Shaping a nanobody against a Burkholderia ATPase

The starting design is a nanobody (VHH) that sits against the strands of its target, a Burkholderia protein annotated as a metal ABC transporter ATPase, possibly just one domain of it. All structures and binding effects here are computed, not measured, and may be mistaken.

Target sequence: MGIWMQIAYFGFAGSTQLEAEASIHLMSLEQFSTHLAGCHLAIEAMDASTRQPRYDVRLDLIMRNGEFRPVPHMTGADPMDALERAFDLAERQLATTAGTGTHENRR

Starting nanobody: QVQLQESGGGLVQAGGSLRLSCAASGTISSIAVSGWYRQAPGKEREFVATIFSGGNTNYADSVKGRFTISRDNAKNTVYLQMNSLKPEDTAVYYCAVRLWERASDYNDDPYWGQGTQVTVSS

Computed backbone of the complex, before any changes:
């Protein structure tokens, strides 16, 4: 059972390279597929009127139980780097949830 | 900015069927995910089903095989077909949607409907 992703671009047209990179990073989340249903990835070019726009990456995790878990936004001049940092944080957040949820006594 | 109107709830005998509708209106740029949730008296709200803009669906284990979520994009309406209903399905059913958001938008709250009562008698 795979993890689903949708990507939206704001302020620029995106690229095949960004799509491919996002797909590669999504694969690192497949280990959480029993809890993670999919994600929404929004990439926005900020200050598009400047010669060196910055990018903001928003990654929303959608859990199989219907919960939405936004990842803190990642920004930078290189959208590939911001994308990588967003997925790295998502992986850490998901790993923390998986480690805390199942064997805690009620105390 | 977005209004959700649920309909189709009611009283039905166990084993019966109901179809819930959730019509979205207002300023709708695009709906990224729509979902159904339910809350029985004295219990926490629980997830029932979601449908993503790309068509993928996800269901709570308690309803798999009995409930089907679908949508009509032309009407901005999402449906929940509920078959083989059980008394345990008795609850207020809520529709929720999340729009595609710009990365610069830090609000992550979904829009919620008012709810529609479903009562399944034994």
């Amino acid at each position: 059972m795979g993890i689903w992703m949708q990507i939206a671009y704001f302020g620029f047209a995106g690229s095949t390279q960004l799509e491919a990179e996002a797909s590669i990073h999504l694969m690192s989340l497949e280990q959480f597929s029993t809890h993670l249903a999919g994600c929404h990835l929004a990439i926005e070019a900020m200050d598009a009127s400047t010669r060196q726009p910055r990018y903001d990456v928003r990654l929303d995790l959608i859990m199989r139980n219907g919960e939405f878990r936004p990842v803190p936004h990642m920004t930078g001049a290189d959208p590939m780097d911001a994308l990588e940092r967003a997925f790295d944080l998502a992986e850490r957040q998901l790993a923390t949830t998986a480690g805390t949820g199942t064997h805690e006594n009620r105390r | 900015q977005v209004q959700l109107q649920e309909s189709g709830g009611g009283l039905v005998q166990a084993g019966g069927s109901l179809r819930l509708s959730c019509a979205a209106s207002g300023t709708i740029s695009s709906i990224a995910v729509s979902g159904w949730y339910r809350q029985a008296p004295g219990k926490e709200r629980e997830f029932v089903a979601t449908i993503f803009s790309g068509g993928n669906t996800n269901y709570a284990d308690s309803v798999k095989g009995r409930f089907t979520i679908s949508r009509d994009n032309a009407k901005n309406t999402v449906y929940l077909q509920m078959n083989s209903l059980k008394p345990e399905d008795t609850a207020v059913y809520y529709c929720a949607v999340r729009l595609w958001e710009r990365a610069s938008d830090y609000n992550d709250d979904p829009y919620w409907g008012q709810g529609t009562q479903v009562t399944v008698s034994s």

Numbering runs sequentially along each chain, not by an antibody scheme. In the binder's CDR2 loop, Phe52 rests on the target's Trp4 and Ile62, while Ser53 hydrogen-bonds to Gln6. In CDR3, Trp100 covers the target's Gln6, Ile7, Ala8 and His40, and Arg102 forms a salt bridge with Glu44. Every substitution is in the binder, and each variant is compared with its parent, the best design so far.

What does F52I do in CDR2? The prediction is essentially unchanged. Ile52 still touches the target's Trp4 but trades Ile62 for Gln6, so a branched hydrophobic side chain seems adequate in this setting. The parent stays.

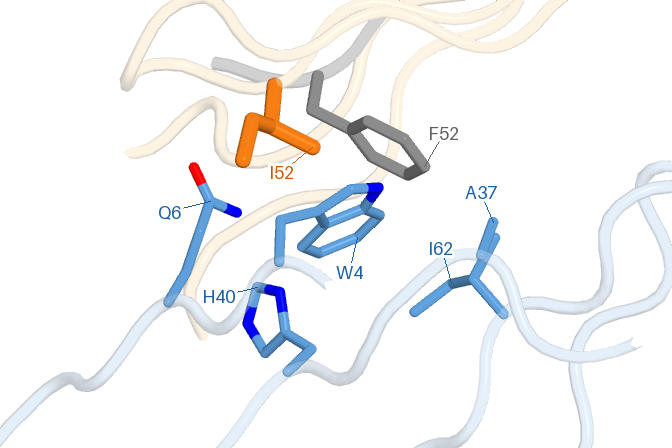
F52I near the target's Trp4, Gln6 and Ile62, with the old side chain gray, the new one orange and target residues blue. In every panel, a dashed line is a polar contact in that particular model; the text counts only contacts that most of the models share.

How do W100Y, N107Y and D108L fare in CDR3? The variant underperforms in silico and has no reliable pose. In the parent, Asp108 touches the target's Pro70 and Asn107 has no lasting contact. Shrinking the broad Trp100 ring may cost packing, but its effect is not isolated.

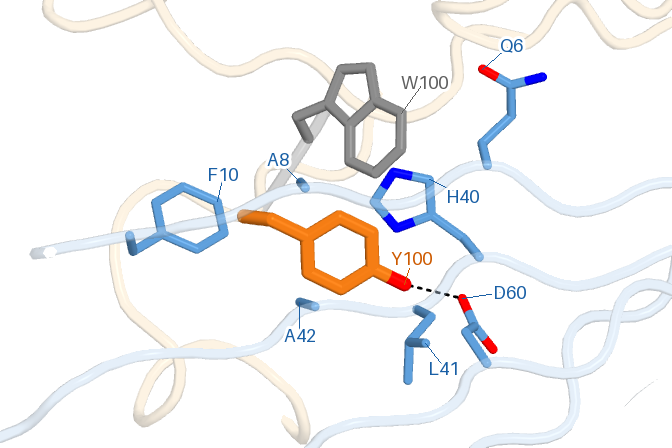
W100Y near the target's Gln6, Ala8 and His40.

What about F52L, N58D and A103L? Predicted binding is weaker, and the placement is uncertain. The parent's Asn58 hydrogen-bonds to the backbone of the target's Arg64, and Ala103 lies against Asp56. Aspartate lacks asparagine's side-chain donor, which is one possible cause.

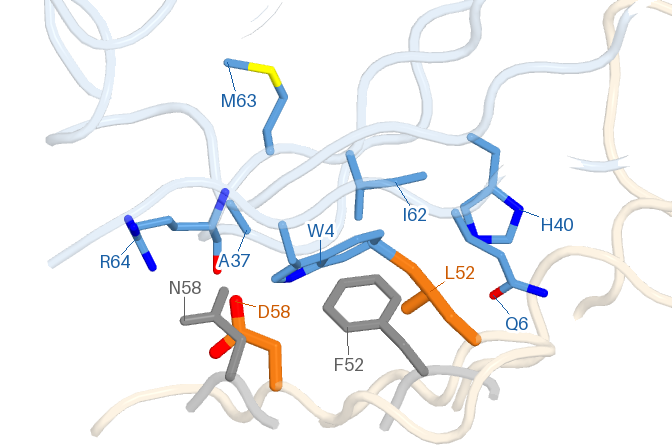
F52L and N58D near the target's Trp4, Ile62 and Arg64.

What happens with F52Y, W100T and D105E? The variant comes out far behind in the prediction, without a dependable pose. Asp105 has no steady contact to lose, whereas threonine can hardly cover the surface beneath Trp100, the likelier loss.

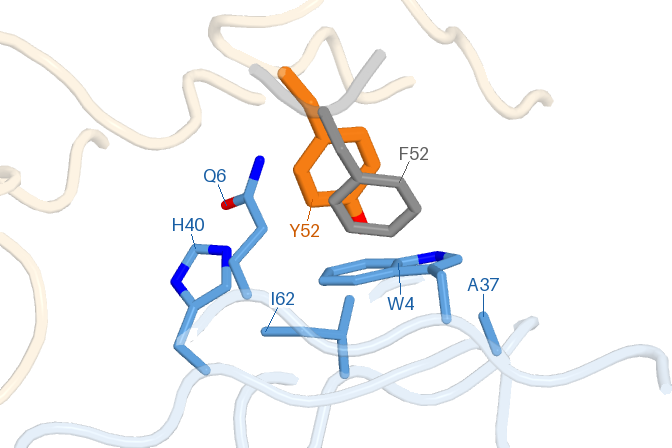
F52Y near the target's Trp4, His40 and Ile62.

How does the binder respond to S53G, G54I and R102F? This variant is superior by the score and becomes the parent. Ser53's hydrogen bond goes, but Ile54 packs against the target's Trp4 and Gln6, which glycine only grazed. Phe102 gives up the Glu44 salt bridge and lies on Phe10 and Ala42. Added nonpolar contact may outweigh the lost bonds, though the pose also shifts.

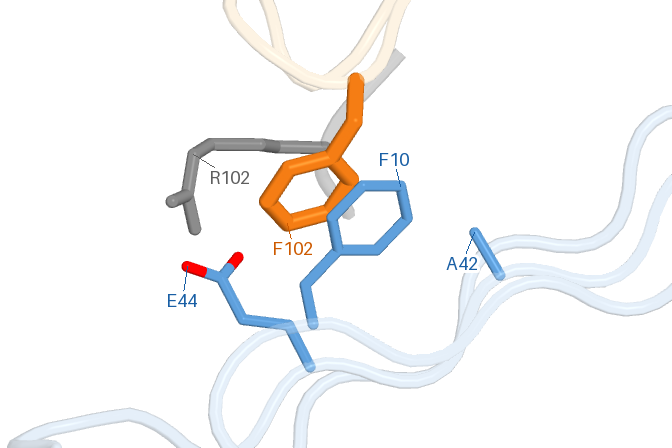
R102F near the target's Phe10, Ala42 and Glu44.

What follows from E101V and F102T? The variant outperforms in silico, and both substitutions are kept. Val101 packs against the target's Arg58, replacing a backbone hydrogen bond, and Thr102 keeps Phe10 but leaves Ala42. Both new residues are beta-branched, which may suit a loop lying along a strand. The pose moves again, restoring the binder's Val33 contact with Phe68.

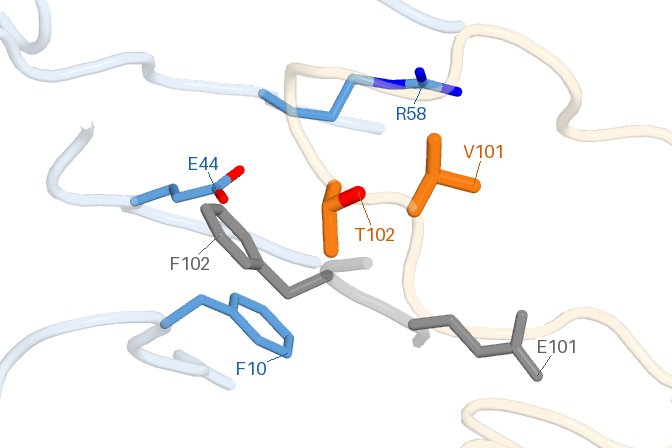
F102T and E101V near the target's Phe10, Glu44 and Arg58, with the old binder laid onto the new pose.

What does N56Y do alone in CDR2? Predicted binding is stronger, so Tyr56 is carried forward. Both residues contact the target's Trp4, but an aromatic ring plausibly offers the indole a broader face than a small amide does.

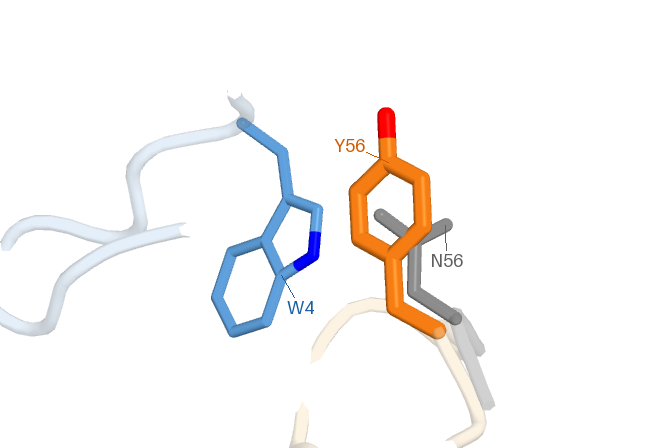
N56Y beside the target's Trp4.

How do F52Y, I54V and R98K compare? The variant is inferior by the score. Tyr52 and Val54 keep their predecessors' partners, but Lys98 loses Arg98's contact with the target's Phe68, perhaps because it lacks the flat guanidinium group. The binder's Asn58 and Tyr106 also lose hydrogen bonds, although Ser104 gains one.

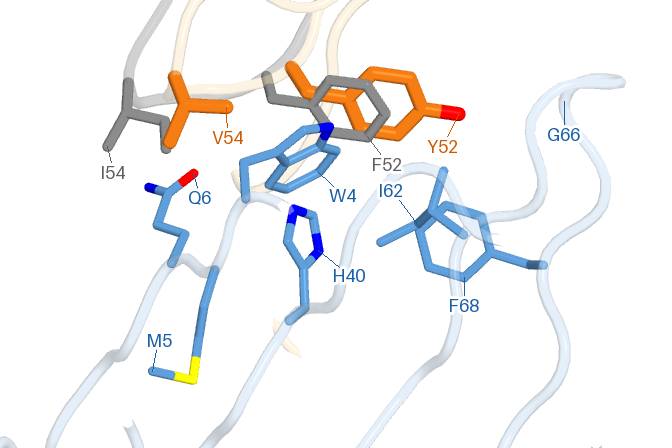
F52Y and I54V near the target's Trp4, Gln6, His40 and Phe68.

What comes of G53N, I54R and V101L? The variant underperforms badly in silico, with no trustworthy pose. The parent's Gly53 bonds through its backbone to the target's Gln6, Ile54 lies alongside, and Val101 meets Arg58. Larger side chains may crowd these sites.

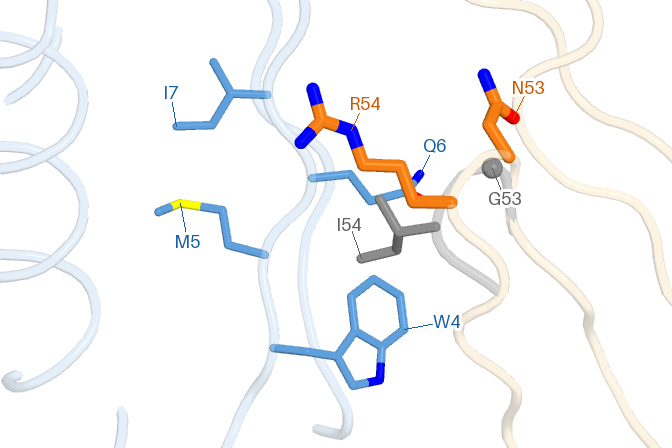
I54R and G53N near the target's Trp4, Gln6 and Ile7.

What about V33I in CDR1 with Y56L? Predicted binding is much weaker. Ile33 adds the target's His40 and Ile62 to its Phe68 contact, and Leu56 still touches Trp4, so the contacts do not explain the drop. Losing the ring at 56 or crowding at 33 could contribute.

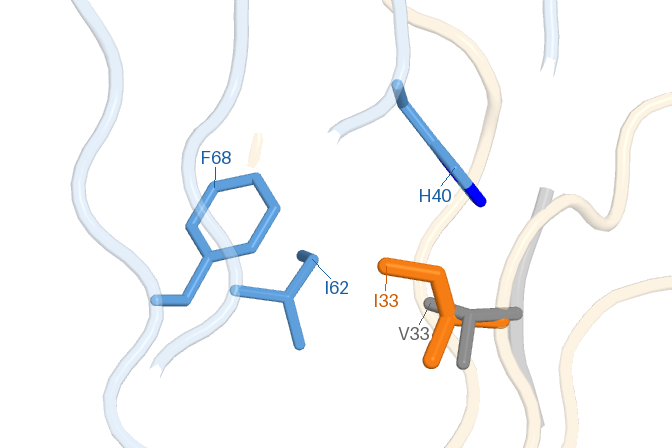
V33I near the target's His40, Ile62 and Phe68.

How do F52D, Y56L and D108N fare? They come out far behind in the prediction. Phe52 by now spans the target's Trp4, His40, Ile62 and Phe68, while Asp52 only brushes His40 and brings charge to a largely nonpolar patch. Leu56 stays on Trp4. Asn108 loses a salt bridge to Arg58, though it also removes a like charge near Asp60.

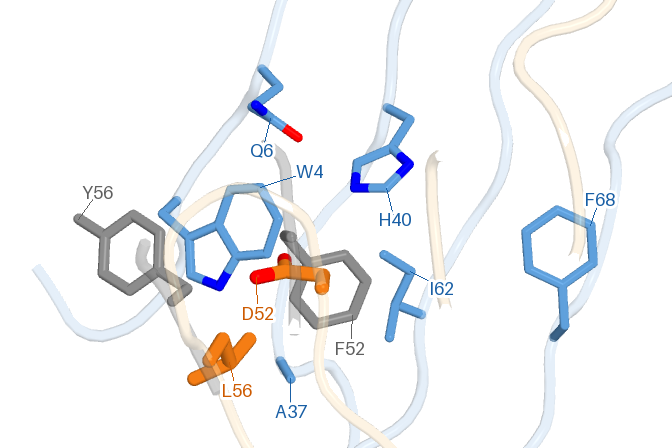
F52D and Y56L near the target's Trp4, His40, Ile62 and Phe68.

What happens with V33G, Y56K and D108N? The variant is far inferior by the score and cannot be placed reliably. It removes the valine on the target's Phe68, the ring on Trp4 and the charge paired with Arg58, and any of these could matter.

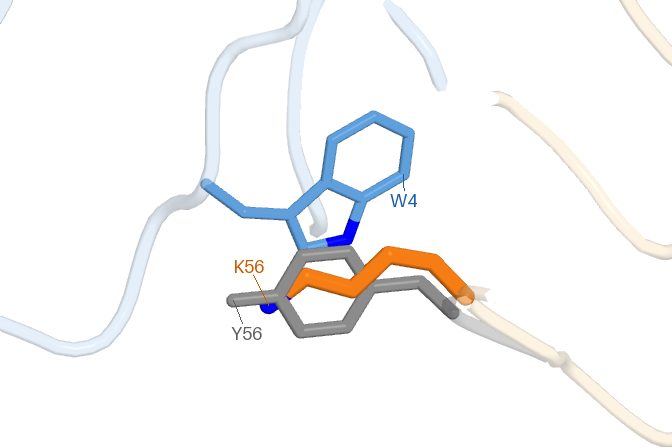
Y56K beside the target's Trp4, with the variant laid onto the earlier design's pose.

What do T50M and N58F do in CDR2? Predicted binding is weaker. Met50 reaches the target's Gly66 and Phe68, where threonine had no steady contact. Phe58 packs against Ala37 and Arg64 but cannot make Asn58's hydrogen bonds to the Met63 and Arg64 backbone. Neither the extra packing nor new backbone bonds to Gln6 seem to compensate.

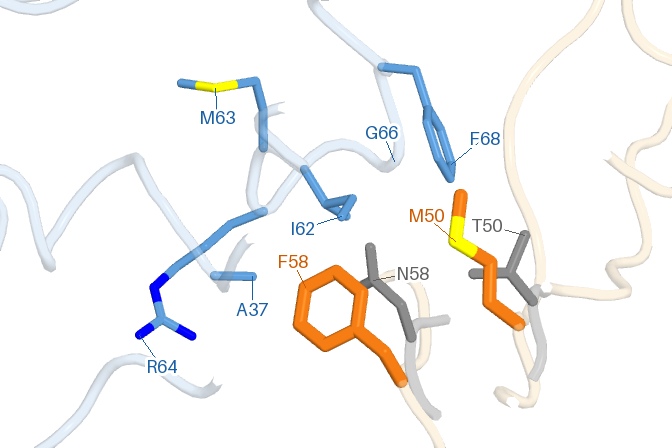
N58F and T50M near the target's Met63, Arg64, Gly66 and Phe68.

And N58F paired with I54Q? The variant comes out far behind in the prediction, with no convincing pose. Ile54's contacts with the target's Trp4 and Gln6 are at stake, and position 58 again loses its hydrogen-bonding amide. The pair cannot separate these effects.

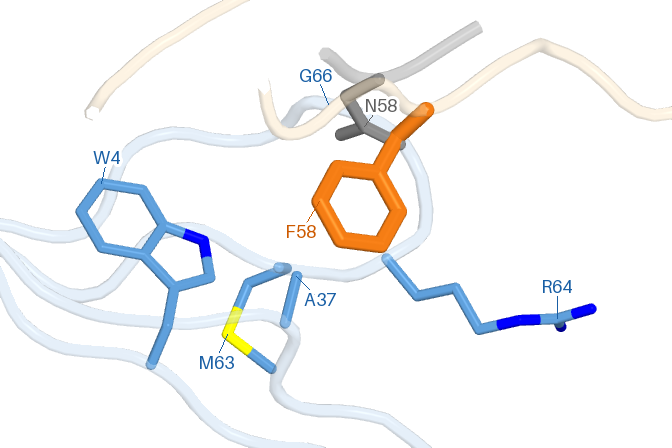
N58F near the target's Ala37, Met63 and Arg64.

How do G53S, I54Q and A103R fare together? The variant outperforms in silico and becomes the parent. Ser53 regains its side-chain bond to the target's Gln6. Gln54 leaves Trp4 but hydrogen-bonds to Gln6 and the Ile7 backbone, so glutamine can be accommodated here. Arg103 retains alanine's contacts and adds a salt bridge to Asp56, which loses its bond to the binder's Tyr106. Well-matched polar groups probably share the credit.

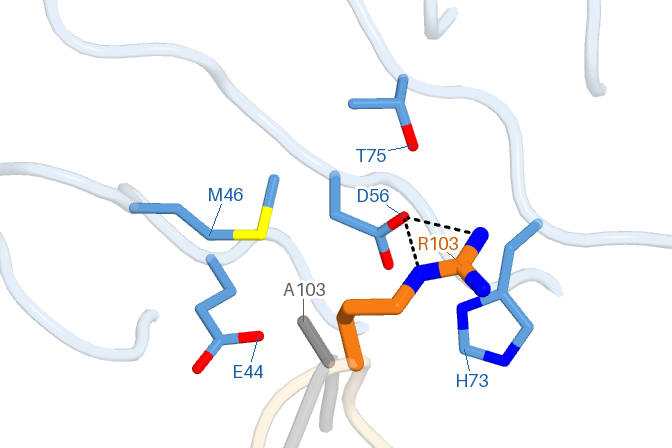
A103R near the target's Glu44, Met46 and Asp56.

What follows from F52L, S53Q and V101D? Predicted binding is much weaker, and no pose is dependable. The substitutions remove the broadly packed Phe52 ring, lengthen the side chain bonded to the target's Gln6, and replace the valine on Arg58. An opposite charge near that arginine is evidently no rescue.

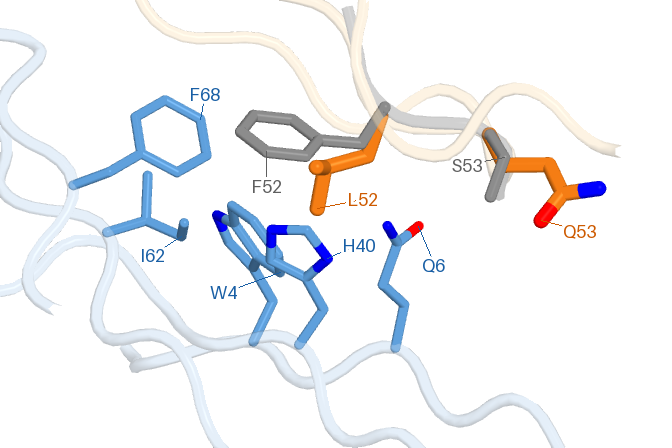
F52L and S53Q near the target's Trp4, Gln6 and His40, with the variant laid onto the earlier design's pose.

What about F52A, T102I and S104T? The variant is far inferior by the score. Ala52 keeps only the target's Trp4, and Thr104 loses Ser104's hydrogen bonds to Glu44. Ile102 preserves threonine's contacts, so the other two are likelier causes.

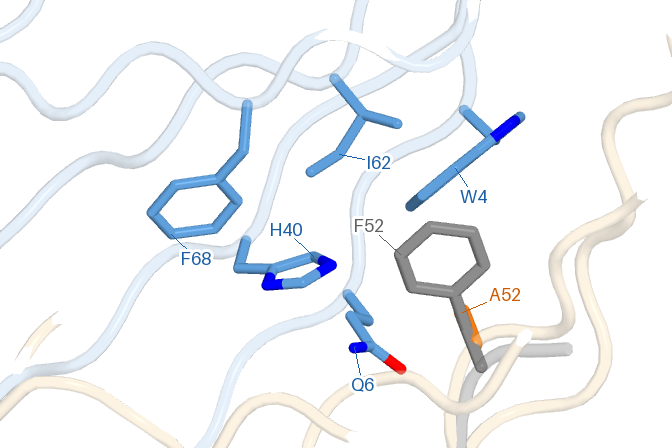
F52A near the target's Trp4, His40, Ile62 and Phe68.

The best design overall comes from the G53S, I54Q and A103R variant. It differs from the start by G54Q, N56Y, E101V, R102T and A103R, and comes out far ahead in the prediction, with a moderately confident interface.

Final nanobody: QVQLQESGGGLVQAGGSLRLSCAASGTISSIAVSGWYRQAPGKEREFVATIFSQGYTNYADSVKGRFTISRDNAKNTVYLQMNSLKPEDTAVYYCAVRLWVTRSDYNDDPYWGQGTQVTVSS

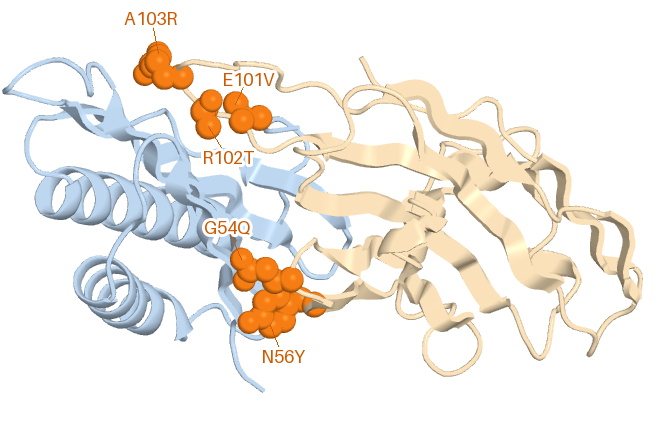
The final complex, with the target pale blue, the binder pale orange and side chains that differ from the start as orange spheres.

The predictions favor aromatic cover on this target: the binder's Phe52 across Trp4, His40, Ile62 and Phe68, Tyr56 on Trp4, and Trp100 over the strand residues around Ala8 and His40. The binder's Val33 and Arg98 rest on Phe68, while compact Val101 and Thr102 meet Arg58 and Phe10.

Around this packing, they favor matched polar groups: the binder's Ser53 and Gln54 at the target's Gln6 and Ile7, Asn58 at the Met63 backbone, Ser104 at Glu44, Arg103 at Asp56, and Asp108 at Arg58. They disfavor small or charged residues at 52, shrinking Trp100, removing the ring at 56, and replacing Asn58. Only Tyr56's benefit is isolated by a single substitution, so the other preferences remain inferences.